User: The target is a cyclic nucleotide-binding domain-containing protein from Pseudomonadota, and the binder is an antibody Fv.

Target sequence: MKKMELNSGNTIFKKGDPSDGLYIVGKGSVGIYFPTNHTMEKPDIVLKANEIVGEMGVIDIAPRMATAKALEDSVIIFVSTKEFEKKLEDSDMIIRGVMAILSERLRDIQKRR

Starting design: VH: QVQLVESGGGVVRPGRSLRLSCAASGFTFSSYDMNWVRQAPGKGLEWVAYISNSGSDKYYRDSVKGRFTISRDDSKNTLYLQMNSLRTEDTAVYYCAREDHYIEGGVRYGQGMGVWGLGTTVTVSS VL: DIVMTQSPLSLSVTPGEPASISCRSSQSEENRYQPKTNDWYLQKPGHSPQLLIYLDSNLASGVPDRFSGSGSGTEYTLKISRVEAEDVGVYYCMQEVGDQRTFGQGTKLEIK

Folding the sequences together gives this model.
């Protein structure tokens, strides 16, 4: 894991970047900007402390679908895909199964939006 | 070469004040987040306070909030801990500790407390 | 406040043998889903603390690779693959959650 200390406006990842891990907001906030947000004046989604950024690309093994930026001075915990997979392998088989189901349900909800 | 030296400890009665100093040398002090950590006689380590490199963020353990103030003077390469309304449970050796970091791609990556002073002793007794 | 509990509190190890120290944090509704990280520190007799492991599993500079850290959430483990005489001292875990940092009570390691 890595603890990233970001200033307001720092980019965490850009649309199209390989999904190398997920990010957990420890302090501050993160704005998500979909590709259709050409002005980037307002984030489409604001993620606050204890929320996760980029988890779907790690779960789905897919490139970043949006740009993420720190909206204020922030502390972000980076968990690599390898670390996430290792922690998941160390989990109970029931927990792994539940995680897979929840991931699928979340993707289905996001497609309806 | 990299060095932290604490001072300002002493023996005081409950309710009094002390100001601890930590003199930094051998590195660019203004670039580093800093901590105070204490250790009561025969006891374990206890985190006390944190200050960011800019001085804009300050955090305290709950038991010292409102009584202790962490500060820094980068022109003097010095970290401070102002301790007011001292209690007997504040009796400890007080360490100054530097949080290490590296910079990669313009991003600052925090590490643990990698540099420690030798400590200064505060005794609060009635 | 978070309570950090180390196990065992004291450990006697024959040189060359492995050692394992665990650290467990209390949970509350406030901290249940907060991201948590863990560092390990060693305080040798008569010395200031020194960093061994940071952010769960990263080896600090100059620390031998016979030390390793693992765990997540509320339970963390420090392992020493082969204990040496210079490893004597008190080992502390420290958890960072939000704005707070909390040390465990310490585990004293001695040579048998």

Where is the binding site?

Model: It centres on the target's N-terminal M1 and the strand from K2 to L6. Around them lie strand residues I24, K27, N50 and I77, and helix residues E83 and K87. The heavy chain's CDR-H3 runs along the N-terminal strand, while the light chain's CDR-L1 and CDR-L2 cover M1 and its surroundings. Numbering is sequential along each chain. All structures and outcomes here are predicted, and none is measured.

User: Would heavy Y109F tighten or loosen the grip on the target?

Model: Loosen it greatly, by prediction. In CDR-H3, heavy Y109 lies against target K2 and M4, whereas the phenylalanine variant cannot be placed reliably. The hydroxyl seems to matter, though these contacts do not show why. The starting design remains the baseline, meaning the best design so far.

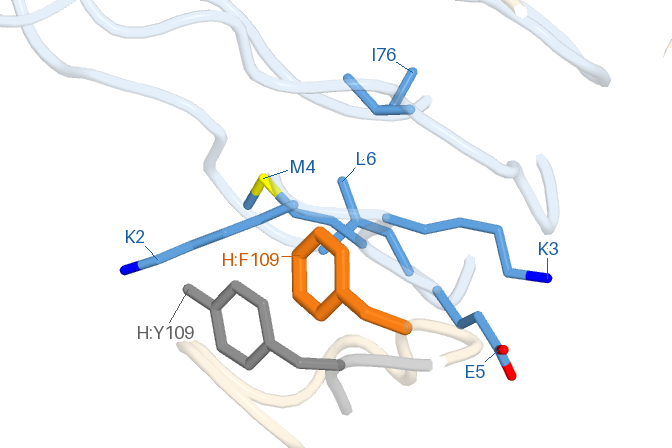
Heavy Y109F is overlaid on the earlier pose, with the old side chain gray, the new one orange, and target residues including K2 and M4 blue. The close-ups each come from a single predicted structure, whose polar contacts are dashed; the text follows the consensus of the predictions, so the two can differ.

User: Is light T37E a gain, a loss or neutral for binding?

Model: A large predicted loss. Light T37 in CDR-L1 rests on target M1, and with glutamate no dependable binding mode emerges. A charge may be poorly tolerated beside that nonpolar side chain.

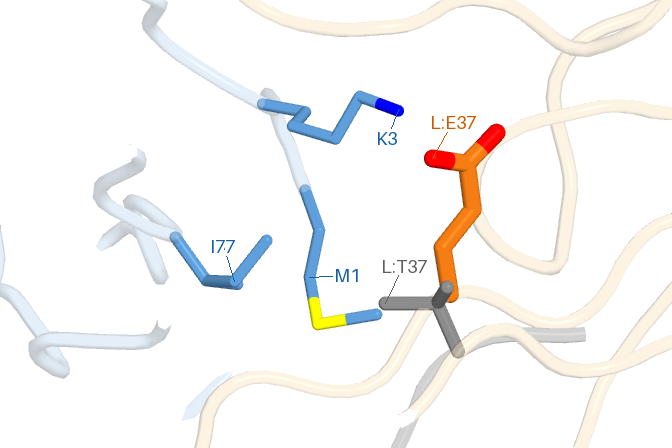
Light T37E is overlaid on the earlier pose beside target M1, K3 and I77.

User: With light N58V, should we expect the binder to improve?

Model: No, expect a steep decline. Light N58 in CDR-L2 hydrogen-bonds to the backbone of target M1. Valine's side chain cannot make that bond, which may be why this variant's placement is uncertain.

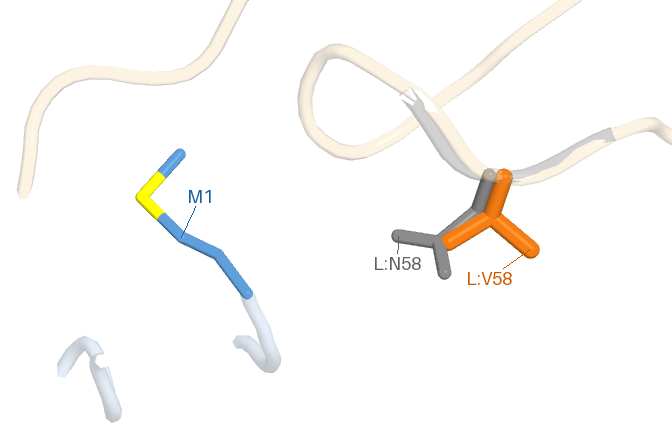
Light N58V is overlaid on the earlier pose next to target M1.

User: Does heavy G110K lose or gain affinity relative to the baseline?

Model: It gains predicted affinity. This CDR-H3 position keeps its backbone hydrogen bond with target K3, while the new side chain lies against K3 and E5 and forms a salt bridge with E5. Light P35 also picks up target I77. Both packing and charge pairing may contribute, and this variant becomes the baseline.

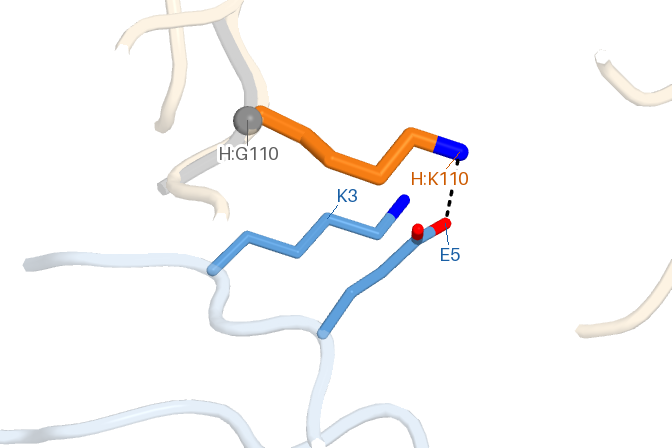
Heavy G110K is shown with target K3 and E5.

User: Is light Y33F together with light N58F harmful or helpful?

Model: Very harmful, the predictions suggest. In the baseline, light Y33 in CDR-L1 only grazes target N50, and light N58 bonds to the M1 backbone. The double variant has no trustworthy pose. Losing that bond is a plausible cause, but this trial cannot separate the mutations.

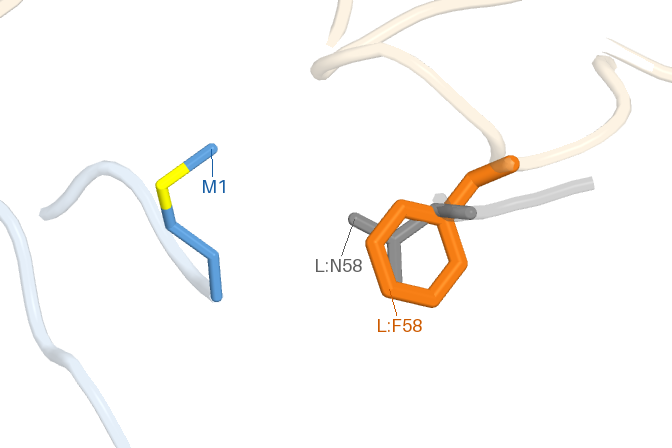
Light N58F is shown beside target M1.

User: Would light T37L tighten or loosen the grip?

Model: Tighten it, as modelled. In the current baseline, threonine only brushes target M1 and I77. Leucine packs against both, although light P35 loses its contact with target N50. A larger nonpolar side chain probably fills this hydrophobic patch better. The mutation is carried forward.

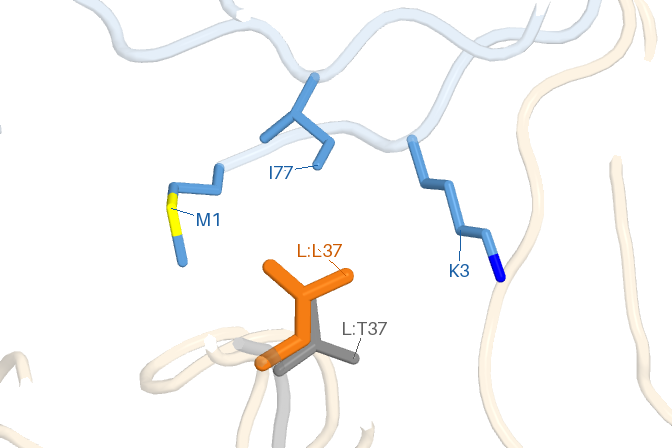
Light T37L is shown with target M1, K3 and I77.

User: Label light D56E as gain, loss or neutral for binding.

Model: A computed gain. In CDR-L2, aspartate touches target M1 and forms a salt bridge with K87, but sits near the negative E83. Glutamate keeps both favorable contacts without that close approach, so its extra length may ease repulsion. Light L37 also trades target M1 for K3. The baseline now includes light E56.

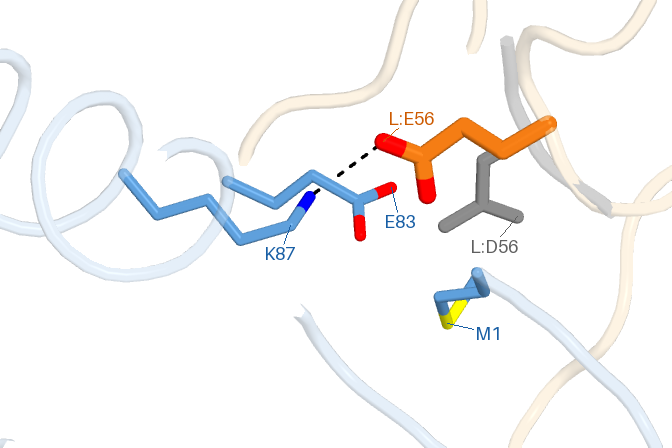
Light D56E is shown with target M1, E83 and K87.

User: If we introduce heavy Y59Q and light D99E, should we expect improvement?

Model: No, expect no meaningful change. Heavy Y59 in CDR-H2 hydrogen-bonds to target K27, while glutamine makes no lasting contact. In CDR-L3, light D99 has no consistent partner, while glutamate reaches K27 and forms a salt bridge. The loss and gain may cancel, and neither mutation is kept.

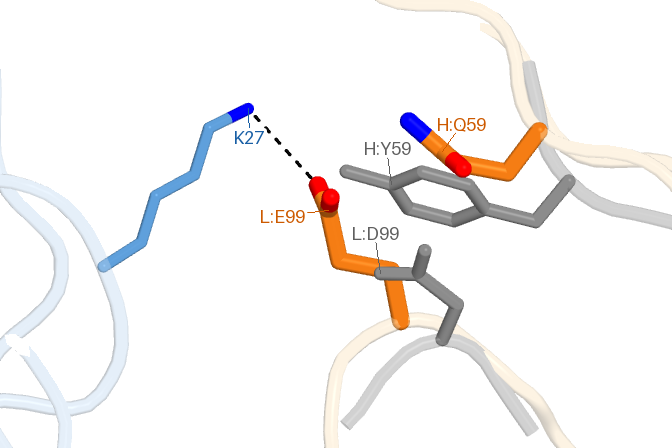
Light D99E and heavy Y59Q are shown with target K27.

User: Does light L37N lose or gain affinity?

Model: It is predicted to lose a great deal. Leucine contacts target K3 and I77, while asparagine keeps only K3. Light R101 no longer sits close to the like-charged K3, but that does not rescue the variant. As with threonine and glutamate, a polar side chain seems a poorer match here, so leucine stays.

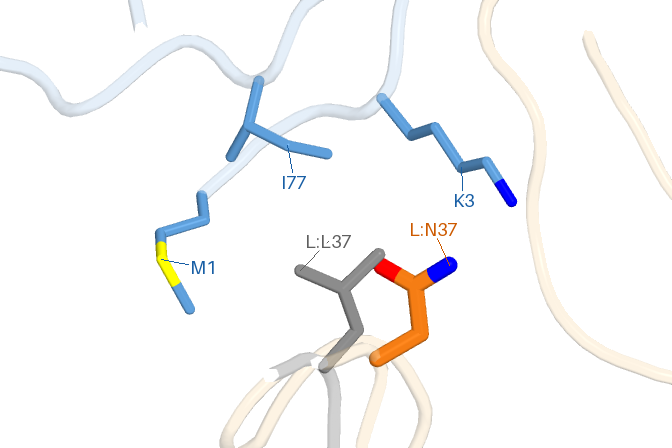
Light L37N is shown with target M1, K3 and I77.

User: Is light P35L harmful or helpful?

Model: Neither, going by the prediction. Both residues at this CDR-L1 position lie against target I24 and I77. The leucine variant adds a hydrogen bond from its backbone to target N50, with no evident net benefit. The baseline is unchanged.

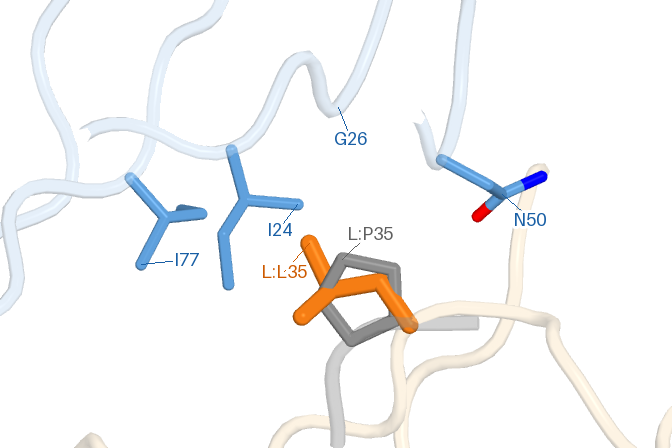
Light P35L is shown with target I24, G26, N50 and I77.

User: Would heavy K110F with light P35V tighten or loosen the grip?

Model: Tighten it, by prediction. Heavy F110 gives up the salt bridge with target E5 but packs against K3 and E5, keeping the backbone bond to K3. Heavy D33 also no longer sits near the like-charged E5. Light V35 keeps target I24, exchanges I77 for N50, and bonds to N50 through its backbone. Better packing or less repulsion could explain the gain, but neither mutation can be credited alone. Both enter the baseline.

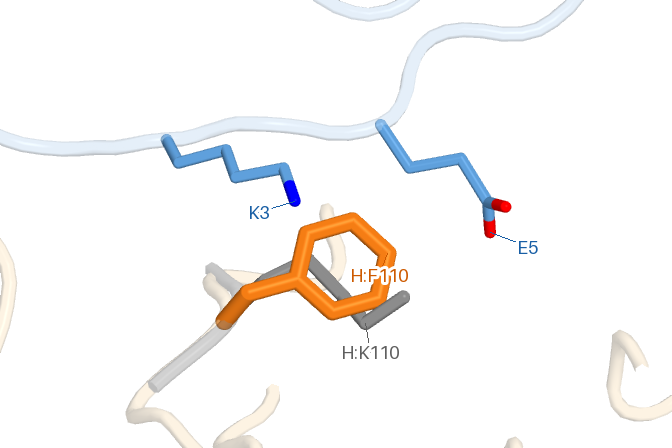
Heavy K110F is shown with target K3 and E5.

User: Is heavy R108V with light N58P a gain, a loss or neutral?

Model: A large computed loss. Heavy R108 in CDR-H3 holds target E5 through a backbone hydrogen bond, packing and a salt bridge, and light N58 bonds to target M1. The variant cannot be positioned with confidence. It lacks both the charge and the amide side chain, and either absence could be responsible.

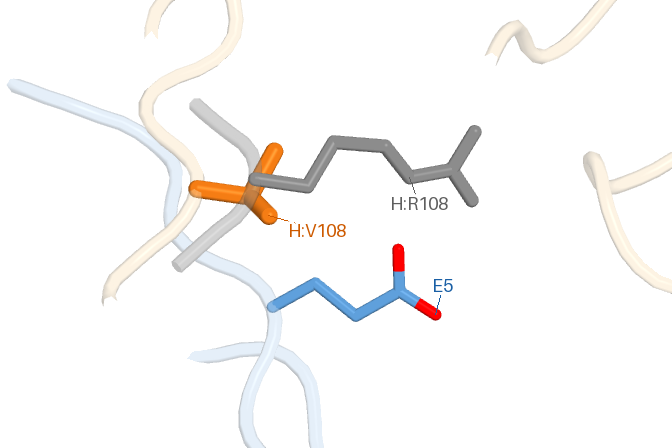
Heavy R108V is shown beside target E5.

User: Should we expect light E56Y to improve the binder?

Model: No, expect a decline. Tyrosine still touches target M1 but loses the salt bridge with K87. Light L37 also loses target K3, and light L55 loses M1. An acidic side chain appears to suit this spot better than a bulky ring, so glutamate stays.

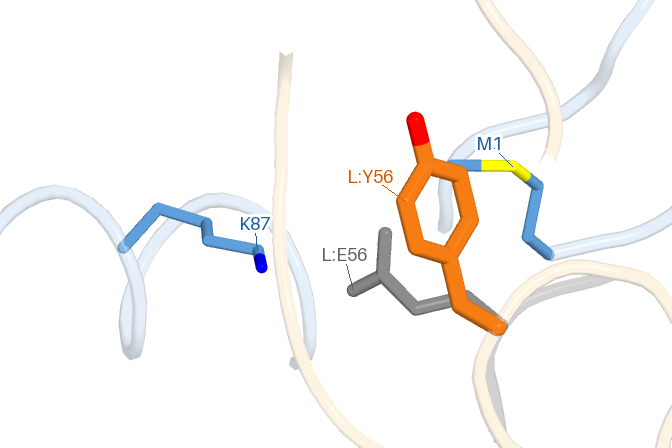
Light E56Y is shown with target M1 and K87.

User: Does heavy R108Y lose or gain affinity against the baseline?

Model: It loses predicted affinity. Tyrosine retains the backbone bond with target E5, but arginine's packing and salt bridge disappear. This suggests that the side chain adds something beyond backbone pairing.

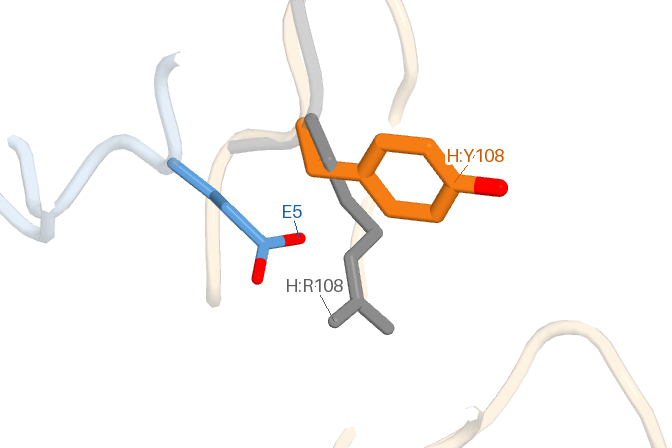
Heavy R108Y is shown beside target E5.

User: Is light N58L harmful or helpful?

Model: Harmful, as modelled. The hydrogen bond to the target M1 backbone gives way to a glancing touch. Heavy V107 also loses target M4, and light E56 loses M1. Leucine is close to asparagine in size, so the missing polar group is the likelier cause.

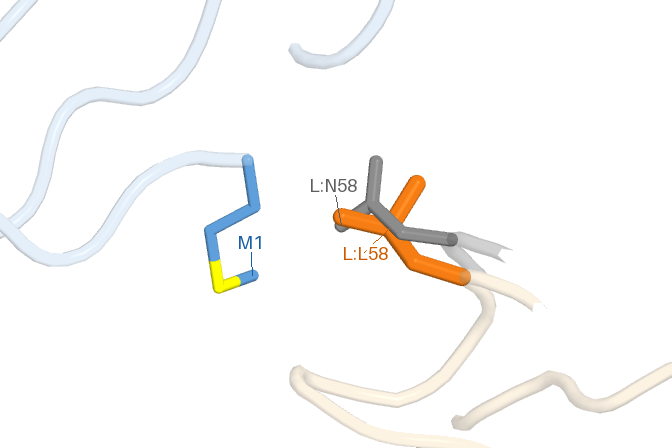
Light N58L is shown next to target M1.

User: Would light Y33Q tighten or loosen the grip?

Model: Neither is expected. Tyrosine and glutamine both just skim target N50, so there is probably little interaction to change. The mutation is not kept.

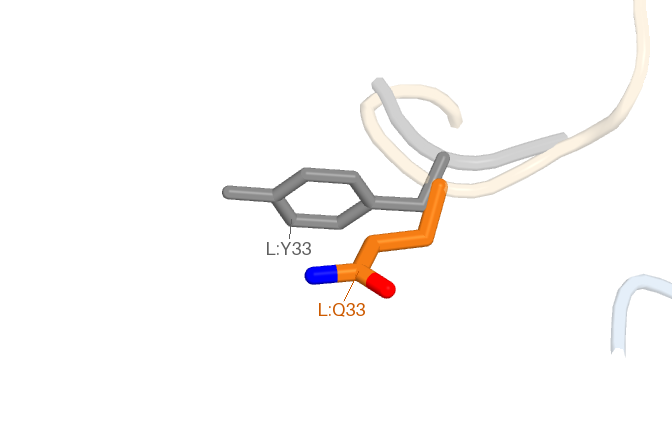
Light Y33Q is shown with no target residue near enough to draw.

User: Which design is best overall?

Model: The baseline carrying heavy G110F, reached by way of lysine, and light P35V, T37L and D56E. It is predicted to be far better than the start, and its interface is modelled with confidence.

Final design: VH: QVQLVESGGGVVRPGRSLRLSCAASGFTFSSYDMNWVRQAPGKGLEWVAYISNSGSDKYYRDSVKGRFTISRDDSKNTLYLQMNSLRTEDTAVYYCAREDHYIEGGVRYFQGMGVWGLGTTVTVSS VL: DIVMTQSPLSLSVTPGEPASISCRSSQSEENRYQVKLNDWYLQKPGHSPQLLIYLESNLASGVPDRFSGSGSGTEYTLKISRVEAEDVGVYYCMQEVGDQRTFGQGTKLEIK

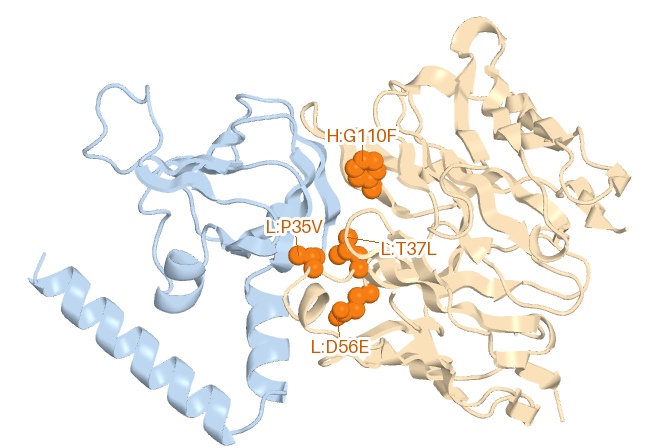
The final complex is shown with the target pale blue, the binder pale orange, and side chains that differ from the start as orange spheres.

User: What does this target want from a binder?

Model: The predictions favor a CDR-H3 that pairs backbone to backbone with target K3 and E5. Along it, they favor arginine at heavy 108 for the salt bridge to E5, tyrosine at heavy 109 against K2 and M4, and a large side chain at heavy 110. Lysine beats glycine there, and phenylalanine does better still when combined with valine at light 35.

On the light chain, they favor nonpolar leucine at 37 against target I77, glutamate at 56 reaching K87 while clearing E83, and asparagine at 58 bonding to the M1 backbone. Light 35 accepts several nonpolar residues against target I24, and light 33 tolerates glutamine. The salt bridges from heavy D57 to target K27 and from light E96 to target K3 are present in both the starting and final designs, though no trial tests them.

The predictions argue against a polar or acidic residue at light 37, a nonpolar one at light 58, tyrosine in place of the charges at light 56 or heavy 108, and removing the hydroxyl from heavy Y109.